The target was a DUF86 domain-containing protein from the Patescibacteria group.

Target sequence: MLDKSLVEEKFKNIREYLTEIEEILKDDEKDIEKDFRSLRTLERNFQLIVDEIIDINMHLIRELELKTADDFQSTFRVLAESGILPYDFAEKIAPVVGLRNMLIHRYEKVEKRIFINHMREEYGDFTQYMKYVDEYLKTRQNS

Starting minibinder sequence: NLEELEKKLEIAMNIEFYLYIAWYKALRIEAKLEKNSEDRKKIKRLAKILKIILDIWYKRAANLDAQIAAAQ

Co-folded model of the target and the binder:
């Protein structure tokens, strides 16, 4: 059974992580890089957001009995094929999974300014993701 | 030797990371451009080229990782 309250709880978590990211990103990337606390929070909140989104994708796929995804990145394509996300948006956001994995597993000395600037440009995608999913859930509620 | 393989792996992983970010940025630019515009077609082509190069470096890093595992 699709659990809309579970999805809404995960949205709340994502919004809280995004609020902290937005505060950090008010500073220049060189200042963020020098402040290890800010940098670690940015990286951790990014990871947590991606994990929440993957959980939502998997919940939707399971409870709506959608096509099984081959991996976490392909869950975005499955949602697009089902009309939950636009195709262009799903293609744009799906690589966030690979980026999350690179940050966690092997790239301890990754160029931090490149990641910080990427986040500055991309964090709005997470809000847009929630908007698409919320609009889909409202459509089902009204049907 | 193992130390040399680990150095090569670190270099390959850094190259892969930069390519991944570049490819990801190309996808973002494509999404902002008008459907069927010439600029969108150009950036889409660039994204495909970046993905090809990225896949080469991914395979190189995976091969180095396997060599390190075999040497241990």
């Amino acid at each position: 059974m699709l659990d809309k309250s579970l999805v809404e709880e995960k949205f709340k978590n994502i919004r809280e992580y995004l609020t902290e990211i937005e505060e950090i990103l008010k500073d220049d990337e060189k200042d963020i890089e020098k402040d290890f606390r800010s940098l670690r929070t940015l990286e951790r909140n990014f990871q947590l957001i991606v994990d929440e989104i993957i959980d939502i994708n998997m919940h939707l796929i399971r409870e709506l009995e959608l096509k099984t995804a081959d991996d976490f990145q392909s869950t975005f394509r499955v949602l697009a094929e089902s009309g939950i996300l636009p195709y262009d948006f799903a293609e744009k956001i799906a690589p966030v999974v690979g980026l999350r994995n690179m940050l966690i597993h092997r790239y301890e000395k990754v160029e931090k300014r490149i990641f910080i600037n990427h986040m500055r440009e991309e964090y709005g995608d997470f809000t847009q993701y929630m908007k698409y999913v919320d609009e889909y859930l409202k459509t089902r509620q009204n049907s | 030797n193992l130390e040399e393989l680990e150095k090569k792996l670190e270099i390959a992983m850094n190259i892969e990371f930069y390519l991944y970010i570049a490819w990801y940025k190309a996808l973002r630019i494509e999404a902002k451009l008008e459907k069927n515009s010439e600029d969108r077609k150009k950036i889409k082509r660039l994204a495909k080229i970046l993905k090809i190069i990225l896949d080469i470096w991914y395979k190189r890093a995976a091969n180095l990782d396997a060599q390190i595992a075999a040497a241990q």

Every structure and binding outcome here came from computation, and none was measured.

We began with F17R. The binder's Phe17, on its first helix, lay against the target's Leu99, Tyr107 and Val110. With this change, the binder's hold was predicted to loosen. No reliable pose emerged, probably because a charged arginine suited that greasy patch poorly.

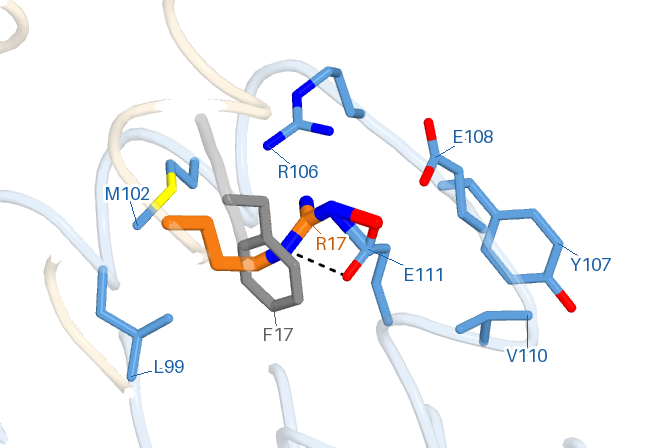
F17R near the target's Leu99, Tyr107 and Val110, with the old side chain gray, the new one orange and target residues blue. Each close-up shows one of several predicted models, with close polar atoms joined by dashes; the description keeps to bonds found in a majority of the models.

Next came Y20D. The binder's Tyr20 hydrogen-bonded to the backbone of the target's Pro95 and touched Pro95, Gly98, Leu99 and Met102. The change appeared to impair predicted binding. The complex became uncertain, perhaps because a short acid could not cover this nonpolar surface.

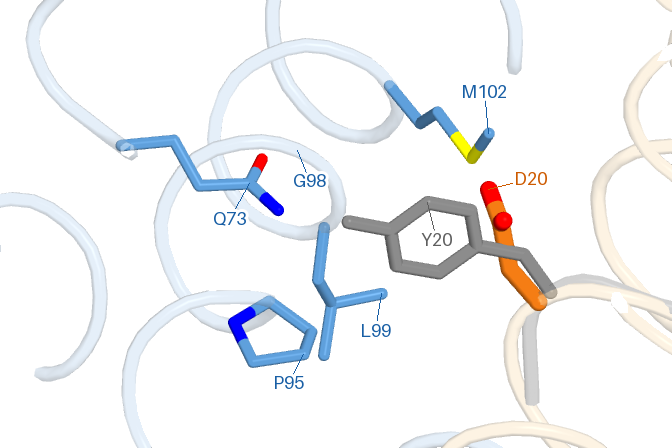
Y20D laid onto the earlier pose, near the target's Pro95, Gly98, Leu99 and Met102.

F17N put a neutral amide where the ring met the target's Leu99, Tyr107 and Val110. Predicted binding was impaired. Again no placement could be trusted, suggesting that even an uncharged polar group was a poor substitute here.

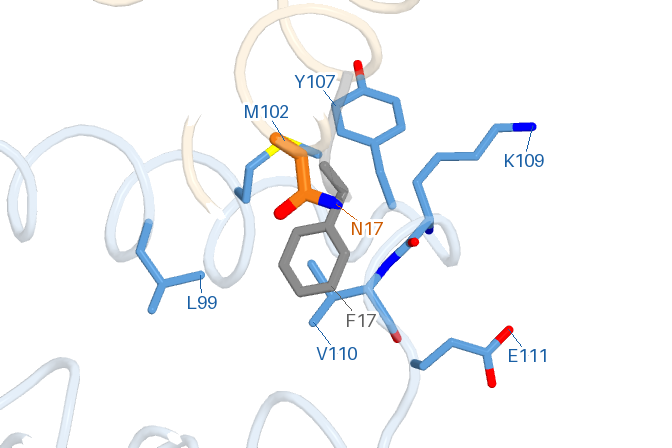
F17N near the target's Leu99, Tyr107 and Val110.

Y20R offered a long, basic side chain to the target's Pro95, Gly98, Leu99 and Met102. With it in place, the binder was predicted to underperform the baseline, our best design so far. It found no convincing pose, so length apparently did not compensate for charge.

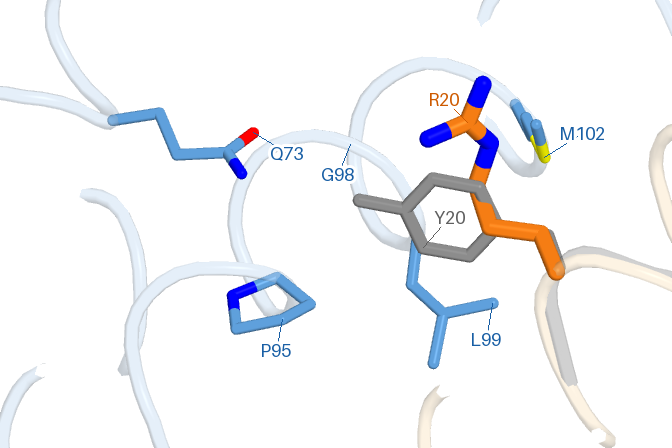
Y20R laid onto the earlier pose, near the target's Pro95, Leu99 and Met102.

F17K+R28H altered both that Phe17 patch and the binder's Arg28, which formed a salt bridge with the target's Asp125 and touched Glu122 and the like-charged Lys92. When both were introduced, modelled binding weakened. The pose was unresolved, and although lysine fitted the pattern at position 17, neither change could be blamed alone.

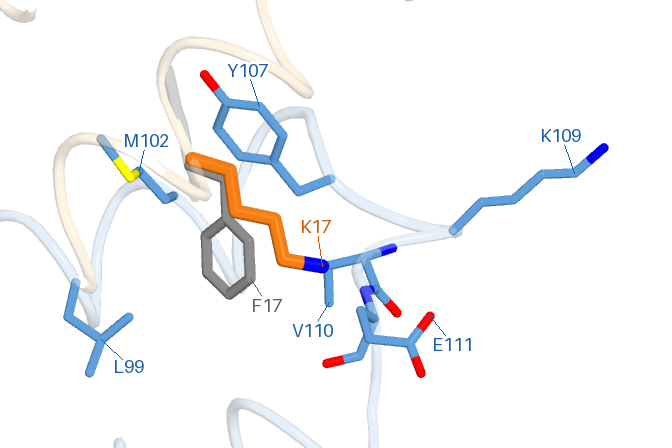
F17K laid onto the earlier pose, near the target's Leu99, Tyr107 and Val110.

Y20K replaced the ring lying across the target's Pro95, Leu99 and Met102 with lysine. This candidate was expected to bind less tightly than the baseline. It too lacked a dependable pose, which suggested that this spot disliked charge of either sign.

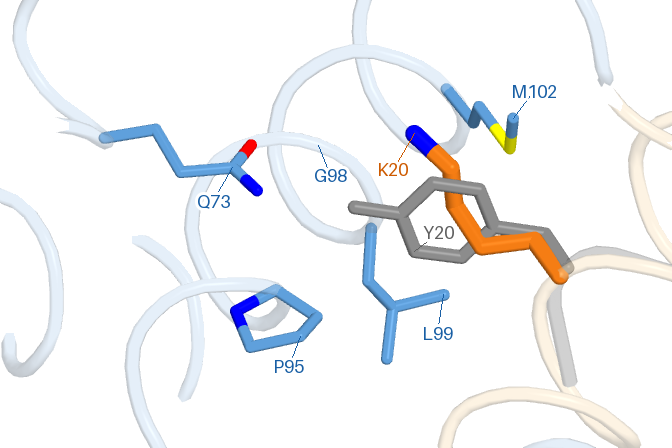
Y20K laid onto the earlier pose, near the target's Pro95, Leu99 and Met102.

M13E changed a first-helix methionine that rested on the target's Arg106 and Tyr107. Given this change, the binder's hold was predicted to tighten, and it became the baseline. Glu13 touched the target's Met102 and His105 and hydrogen-bonded to the histidine, while the binder's Lys25 lost its salt bridge to the target's Glu121. An acid plausibly suited this polar, basic edge.

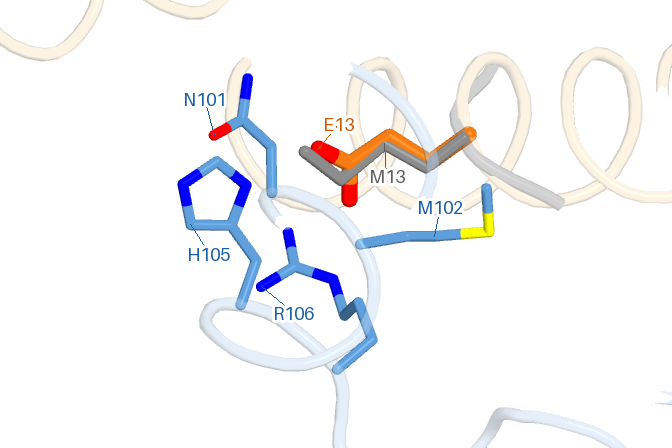
M13E, with the old binder laid onto the new pose, near the target's Met102, His105 and Arg106.

W23I shrank the binder's Trp23, which now leaned on the target's Lys92 and Pro95. This appeared to hurt modelled binding. Ile23 made no lasting contact, and new contacts from the binder's Tyr20, Tyr24 and Tyr58 did not make up for it. Isoleucine probably lacked the reach of the broad ring.

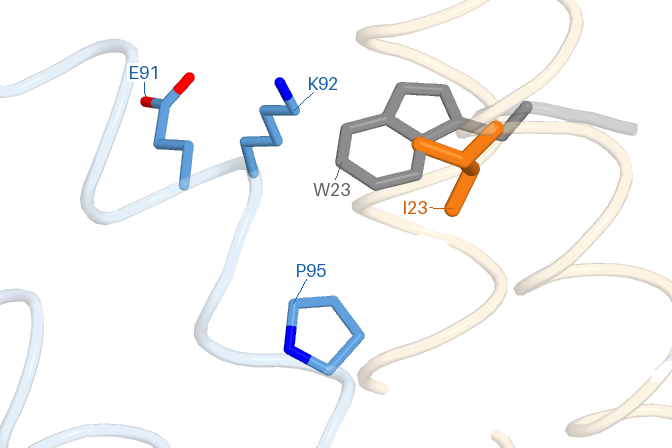
W23I near the target's Glu91, Lys92 and Pro95.

In I21K+D65Q, the binder's Ile21 had been nestled against the target's Ile114 and His118, while Asp65, on the second helix, only grazed the target's His105. Predicted binding was severely impaired, and no credible pose remained. A charge in a hydrophobic contact was the likelier cause, though the changes were not separated.

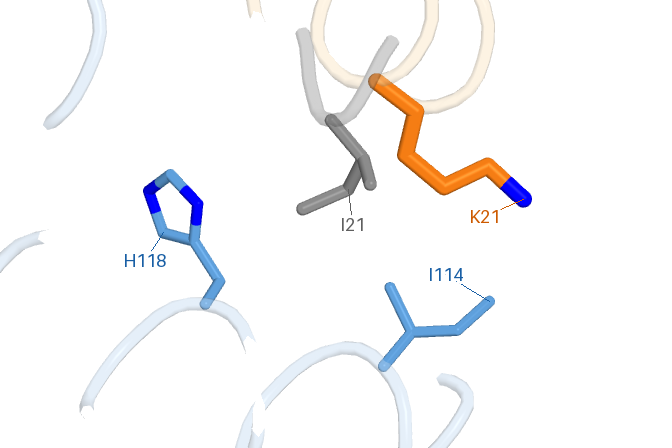
I21K near the target's Ile114 and His118.

Y20L came next. In this baseline, Tyr20 touched the target's Pro95, Leu99 and His118 and hydrogen-bonded to His118 and Glu122. With leucine in place, the binder was predicted to outbind the baseline, and we kept it. Leu20 touched only Pro95, but the binder's Trp23 reached the target's Glu91, Tyr24 bonded to the Lys92 backbone, and Arg28 paired with Glu122. Unlike the charged replacements tried before M13E, leucine kept the site nonpolar, and its smaller size may have let its neighbors settle.

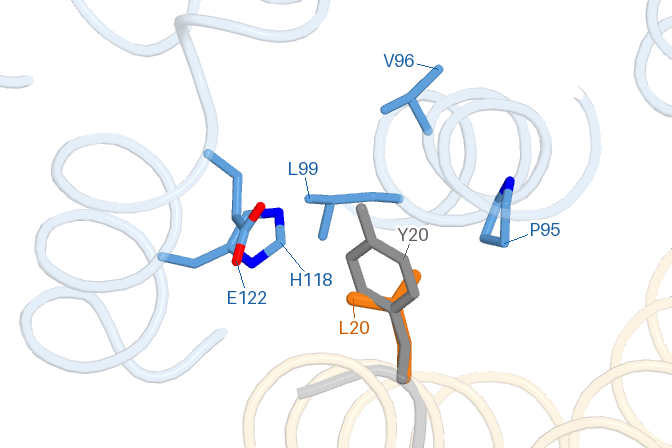
Y20L near the target's Pro95, Leu99, His118 and Glu122.

A61V enlarged a second-helix alanine that had no stable contact with the target. On its introduction, computed binding weakened. Val61 made no such contact either, yet the binder's Glu13, Tyr18 and Tyr58 lost touch with the target's His105, Ile114 and Gly98, respectively. The effect was presumably indirect, and the contacts did not reveal its cause.

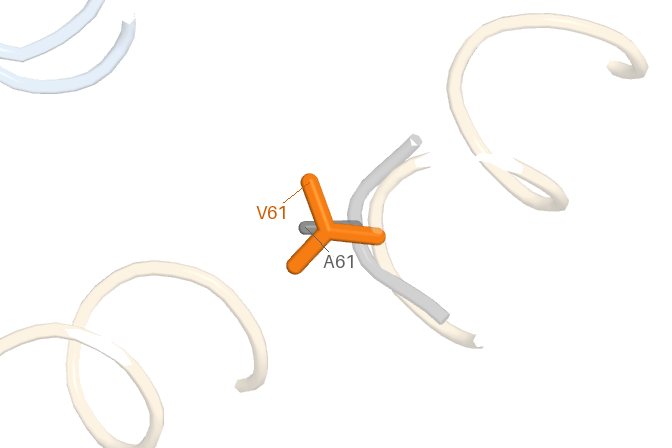
A61V, with no target residue close enough to be drawn.

Y58Q removed a second-helix ring that lay on the target's Asp71, Gln73 and Gly98. This candidate was expected to bind far less tightly than the baseline. Gln58 merely brushed Gln73, and the binder's Leu54 came away from the target's Pro95. The ring had probably supplied a surface that a slender amide could not.

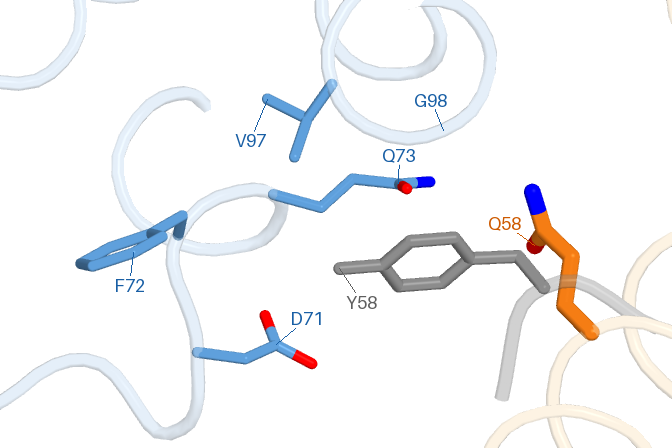
Y58Q near the target's Asp71, Gln73 and Gly98.

Y58S kept a hydroxyl, on a much shorter side chain, facing the same Asp71, Gln73 and Gly98. With it, the predicted hold loosened sharply. Ser58 hardly reached Gln73, and the binder's Tyr18 left the target's Ile114. Both candidates pointed to the ring's bulk as what mattered.

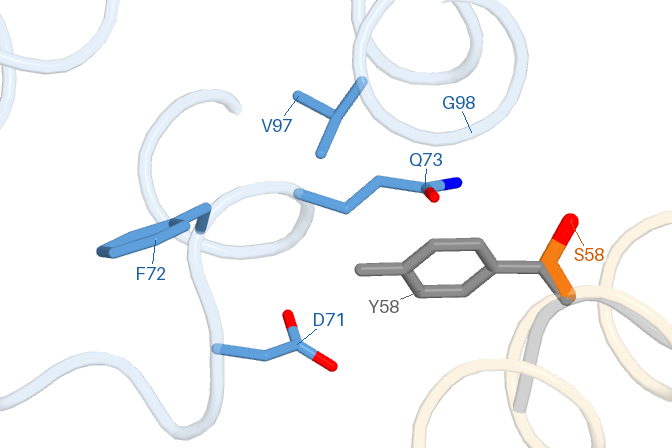
Y58S near the target's Asp71, Gln73 and Gly98.

Y24R+K51S changed the binder's Tyr24, which bonded to the target's Lys92 backbone and touched Lys92, His118 and Glu122, along with Lys51, which touched the target's Glu91. The pair appeared to damage predicted binding badly. There was no trustworthy pose to inspect. Arginine may have clashed electrostatically with Lys92, but losing Lys51 could also have mattered.

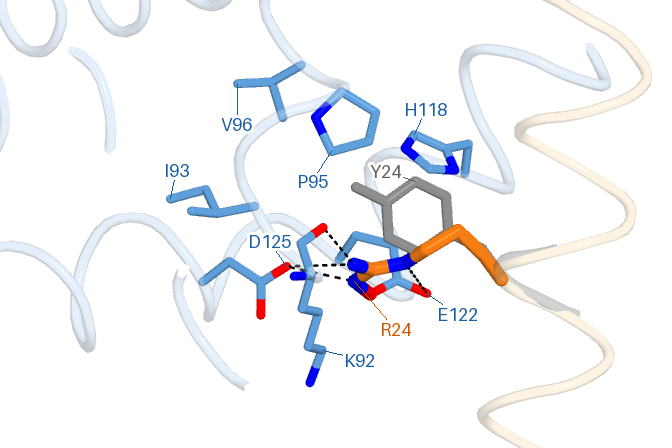
Y24R near the target's Lys92, His118 and Glu122.

Y18K+Y24M replaced that same tyrosine and the binder's Tyr18, which rested on the target's Ile114. Modelled binding improved, and both changes entered the baseline. The pose shifted, with Met24 settling on the target's Pro95, Val96, Leu99 and His118, and Lys18 just skimming Glu111 and Ile114. The binder's Phe17 gained the target's Glu111 and Phe115, and Leu20 gained Leu99, while Glu13 left Met102 and His105. A flexible, nonpolar methionine may have allowed a snugger fit, but the credit belonged to the pair.

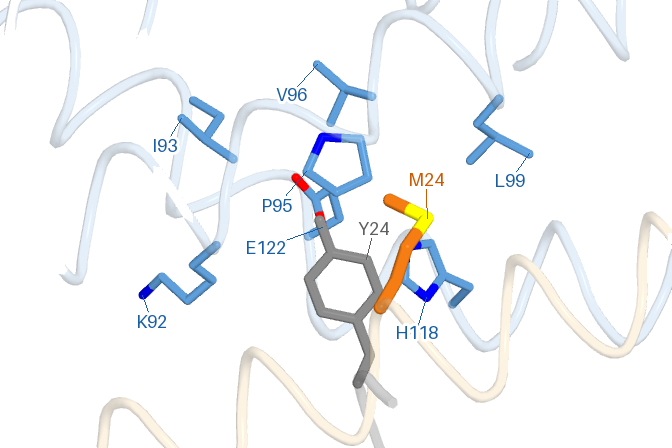
Y24M near the target's Pro95, Val96, Leu99 and His118.

D65E lengthened a second-helix acid that by now had no consistent partner. With it in place, the binder was predicted roughly to match the baseline, which stayed unchanged. Glu65 formed a salt bridge with the target's Arg106, and the binder's Glu13 and Asn14 picked up the target's Lys109 and Glu111, but Phe17 lost Phe115. The polar gains may simply have offset the lost packing.

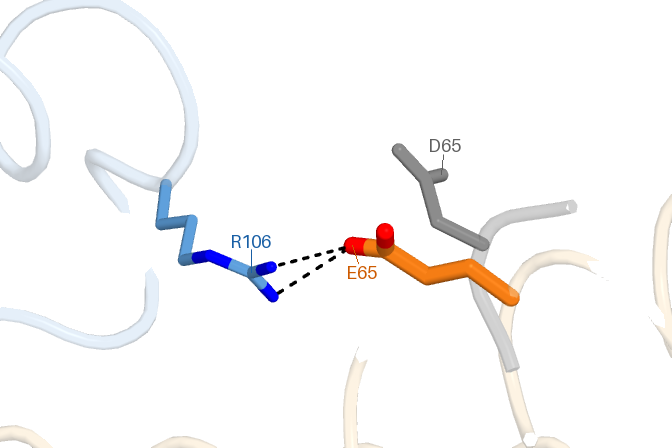
D65E near the target's Arg106.

R28N shortened the binder's Arg28, which formed salt bridges with the target's Glu122 and Asp125, bonded to the Glu121 backbone and sat close to Lys92. When it was introduced, computed binding weakened greatly. Asn28 hydrogen-bonded to Lys92 and Glu122, but the salt bridges were gone, and the binder's Phe17 and Met24 lost the target's Phe115 and Leu99. Pairing with the acids evidently outweighed any repulsion from Lys92.

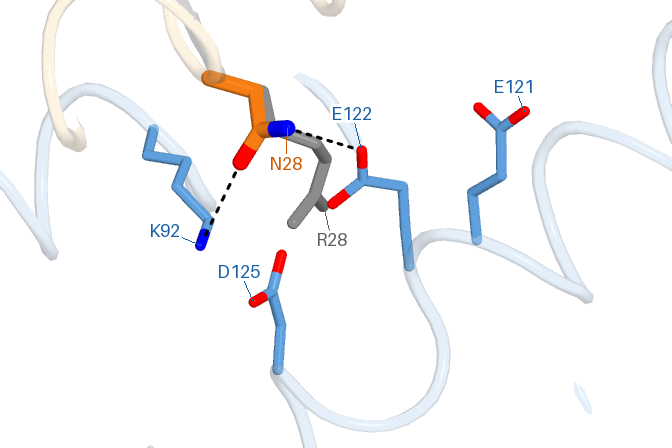
R28N near the target's Lys92, Glu121, Glu122 and Asp125.

F17V+R40T trimmed Phe17, now surrounded by the target's Leu99, Met102, Glu111, Ile114 and Phe115, and removed the binder's Arg40, which paired with the target's Asp88. This candidate was expected to bind much less tightly than the baseline. It had no reliable pose. Valine may have been too small for the pocket, though the missing salt bridge was an equally possible cause.

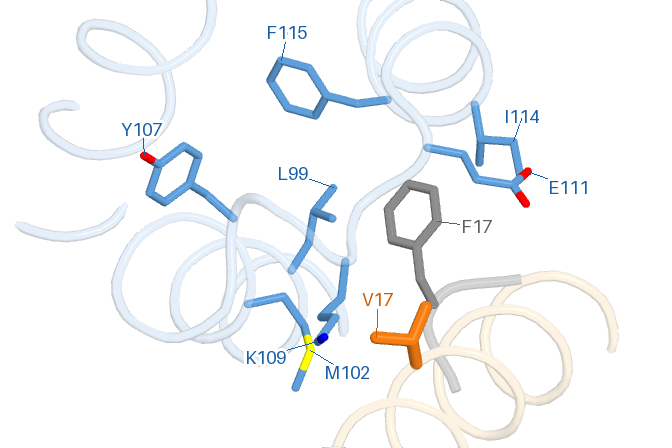
F17V near the target's Leu99, Met102, Ile114 and Phe115.

E30K reversed the charge of the binder's Glu30, a first-helix residue close to the target's Glu91. With this change, the predicted hold tightened, and we carried it forward. Lys30 formed a salt bridge with Glu91, and the binder's Leu27 came to rest on the same residue. Turning repulsion into attraction was the likely reason.

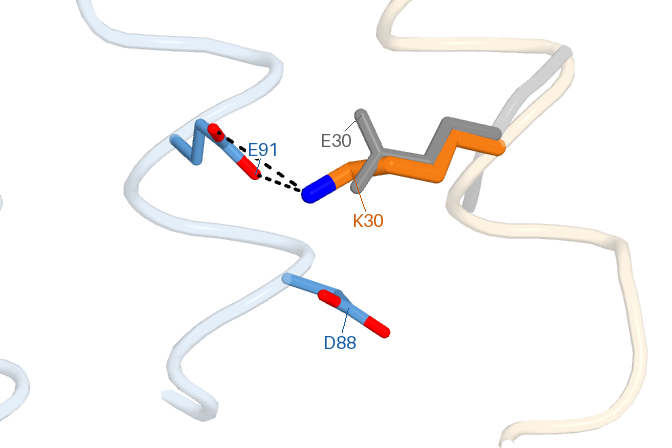
E30K near the target's Asp88 and Glu91.

The best design overall carried M13E+Y18K+Y20L+Y24M+E30K. It was predicted to bind far better than the starting design, with a confidently modelled interface.

Final sequence: NLEELEKKLEIAENIEFKLLIAWMKALRIKAKLEKNSEDRKKIKRLAKILKIILDIWYKRAANLDAQIAAAQ

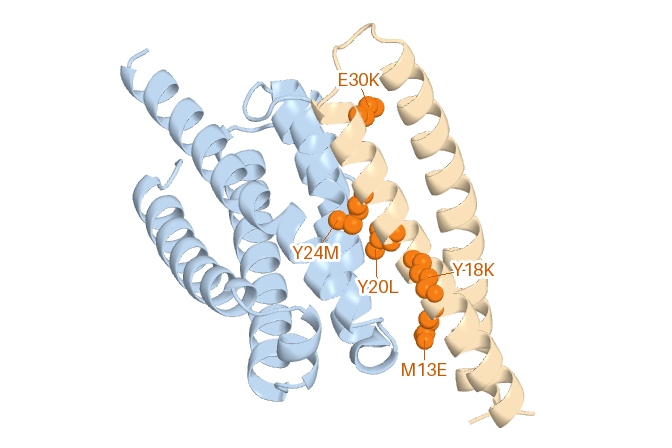
The final complex, with the target pale blue, the binder pale orange and side chains that differ from the start as orange spheres.

So what did this target want? The predictions favored a nonpolar stripe along the binder's first helix, covering the target's Pro95, Val96, Leu99, Met102, Ile114, Phe115 and His118. That meant a large aromatic at 17, leucine at 20, isoleucine at 21, tryptophan at 23 and methionine at 24, although positions 21 and 24 were only changed in pairs. On the second helix, they favored tyrosine at 58 and alanine over valine at 61.

Around that stripe, they favored complementary charges. In the final model, the binder's Glu13 paired with the target's Arg106 and Lys109, Lys18 with Glu111, Arg28 with Glu122 and Asp125, Lys30 with Glu91, and Arg40 with Asp88. The predictions argued against charged or small polar residues in the stripe, shrinking the rings at 23 and 58, neutralizing Arg28, and leaving an acid opposite the target's Glu91.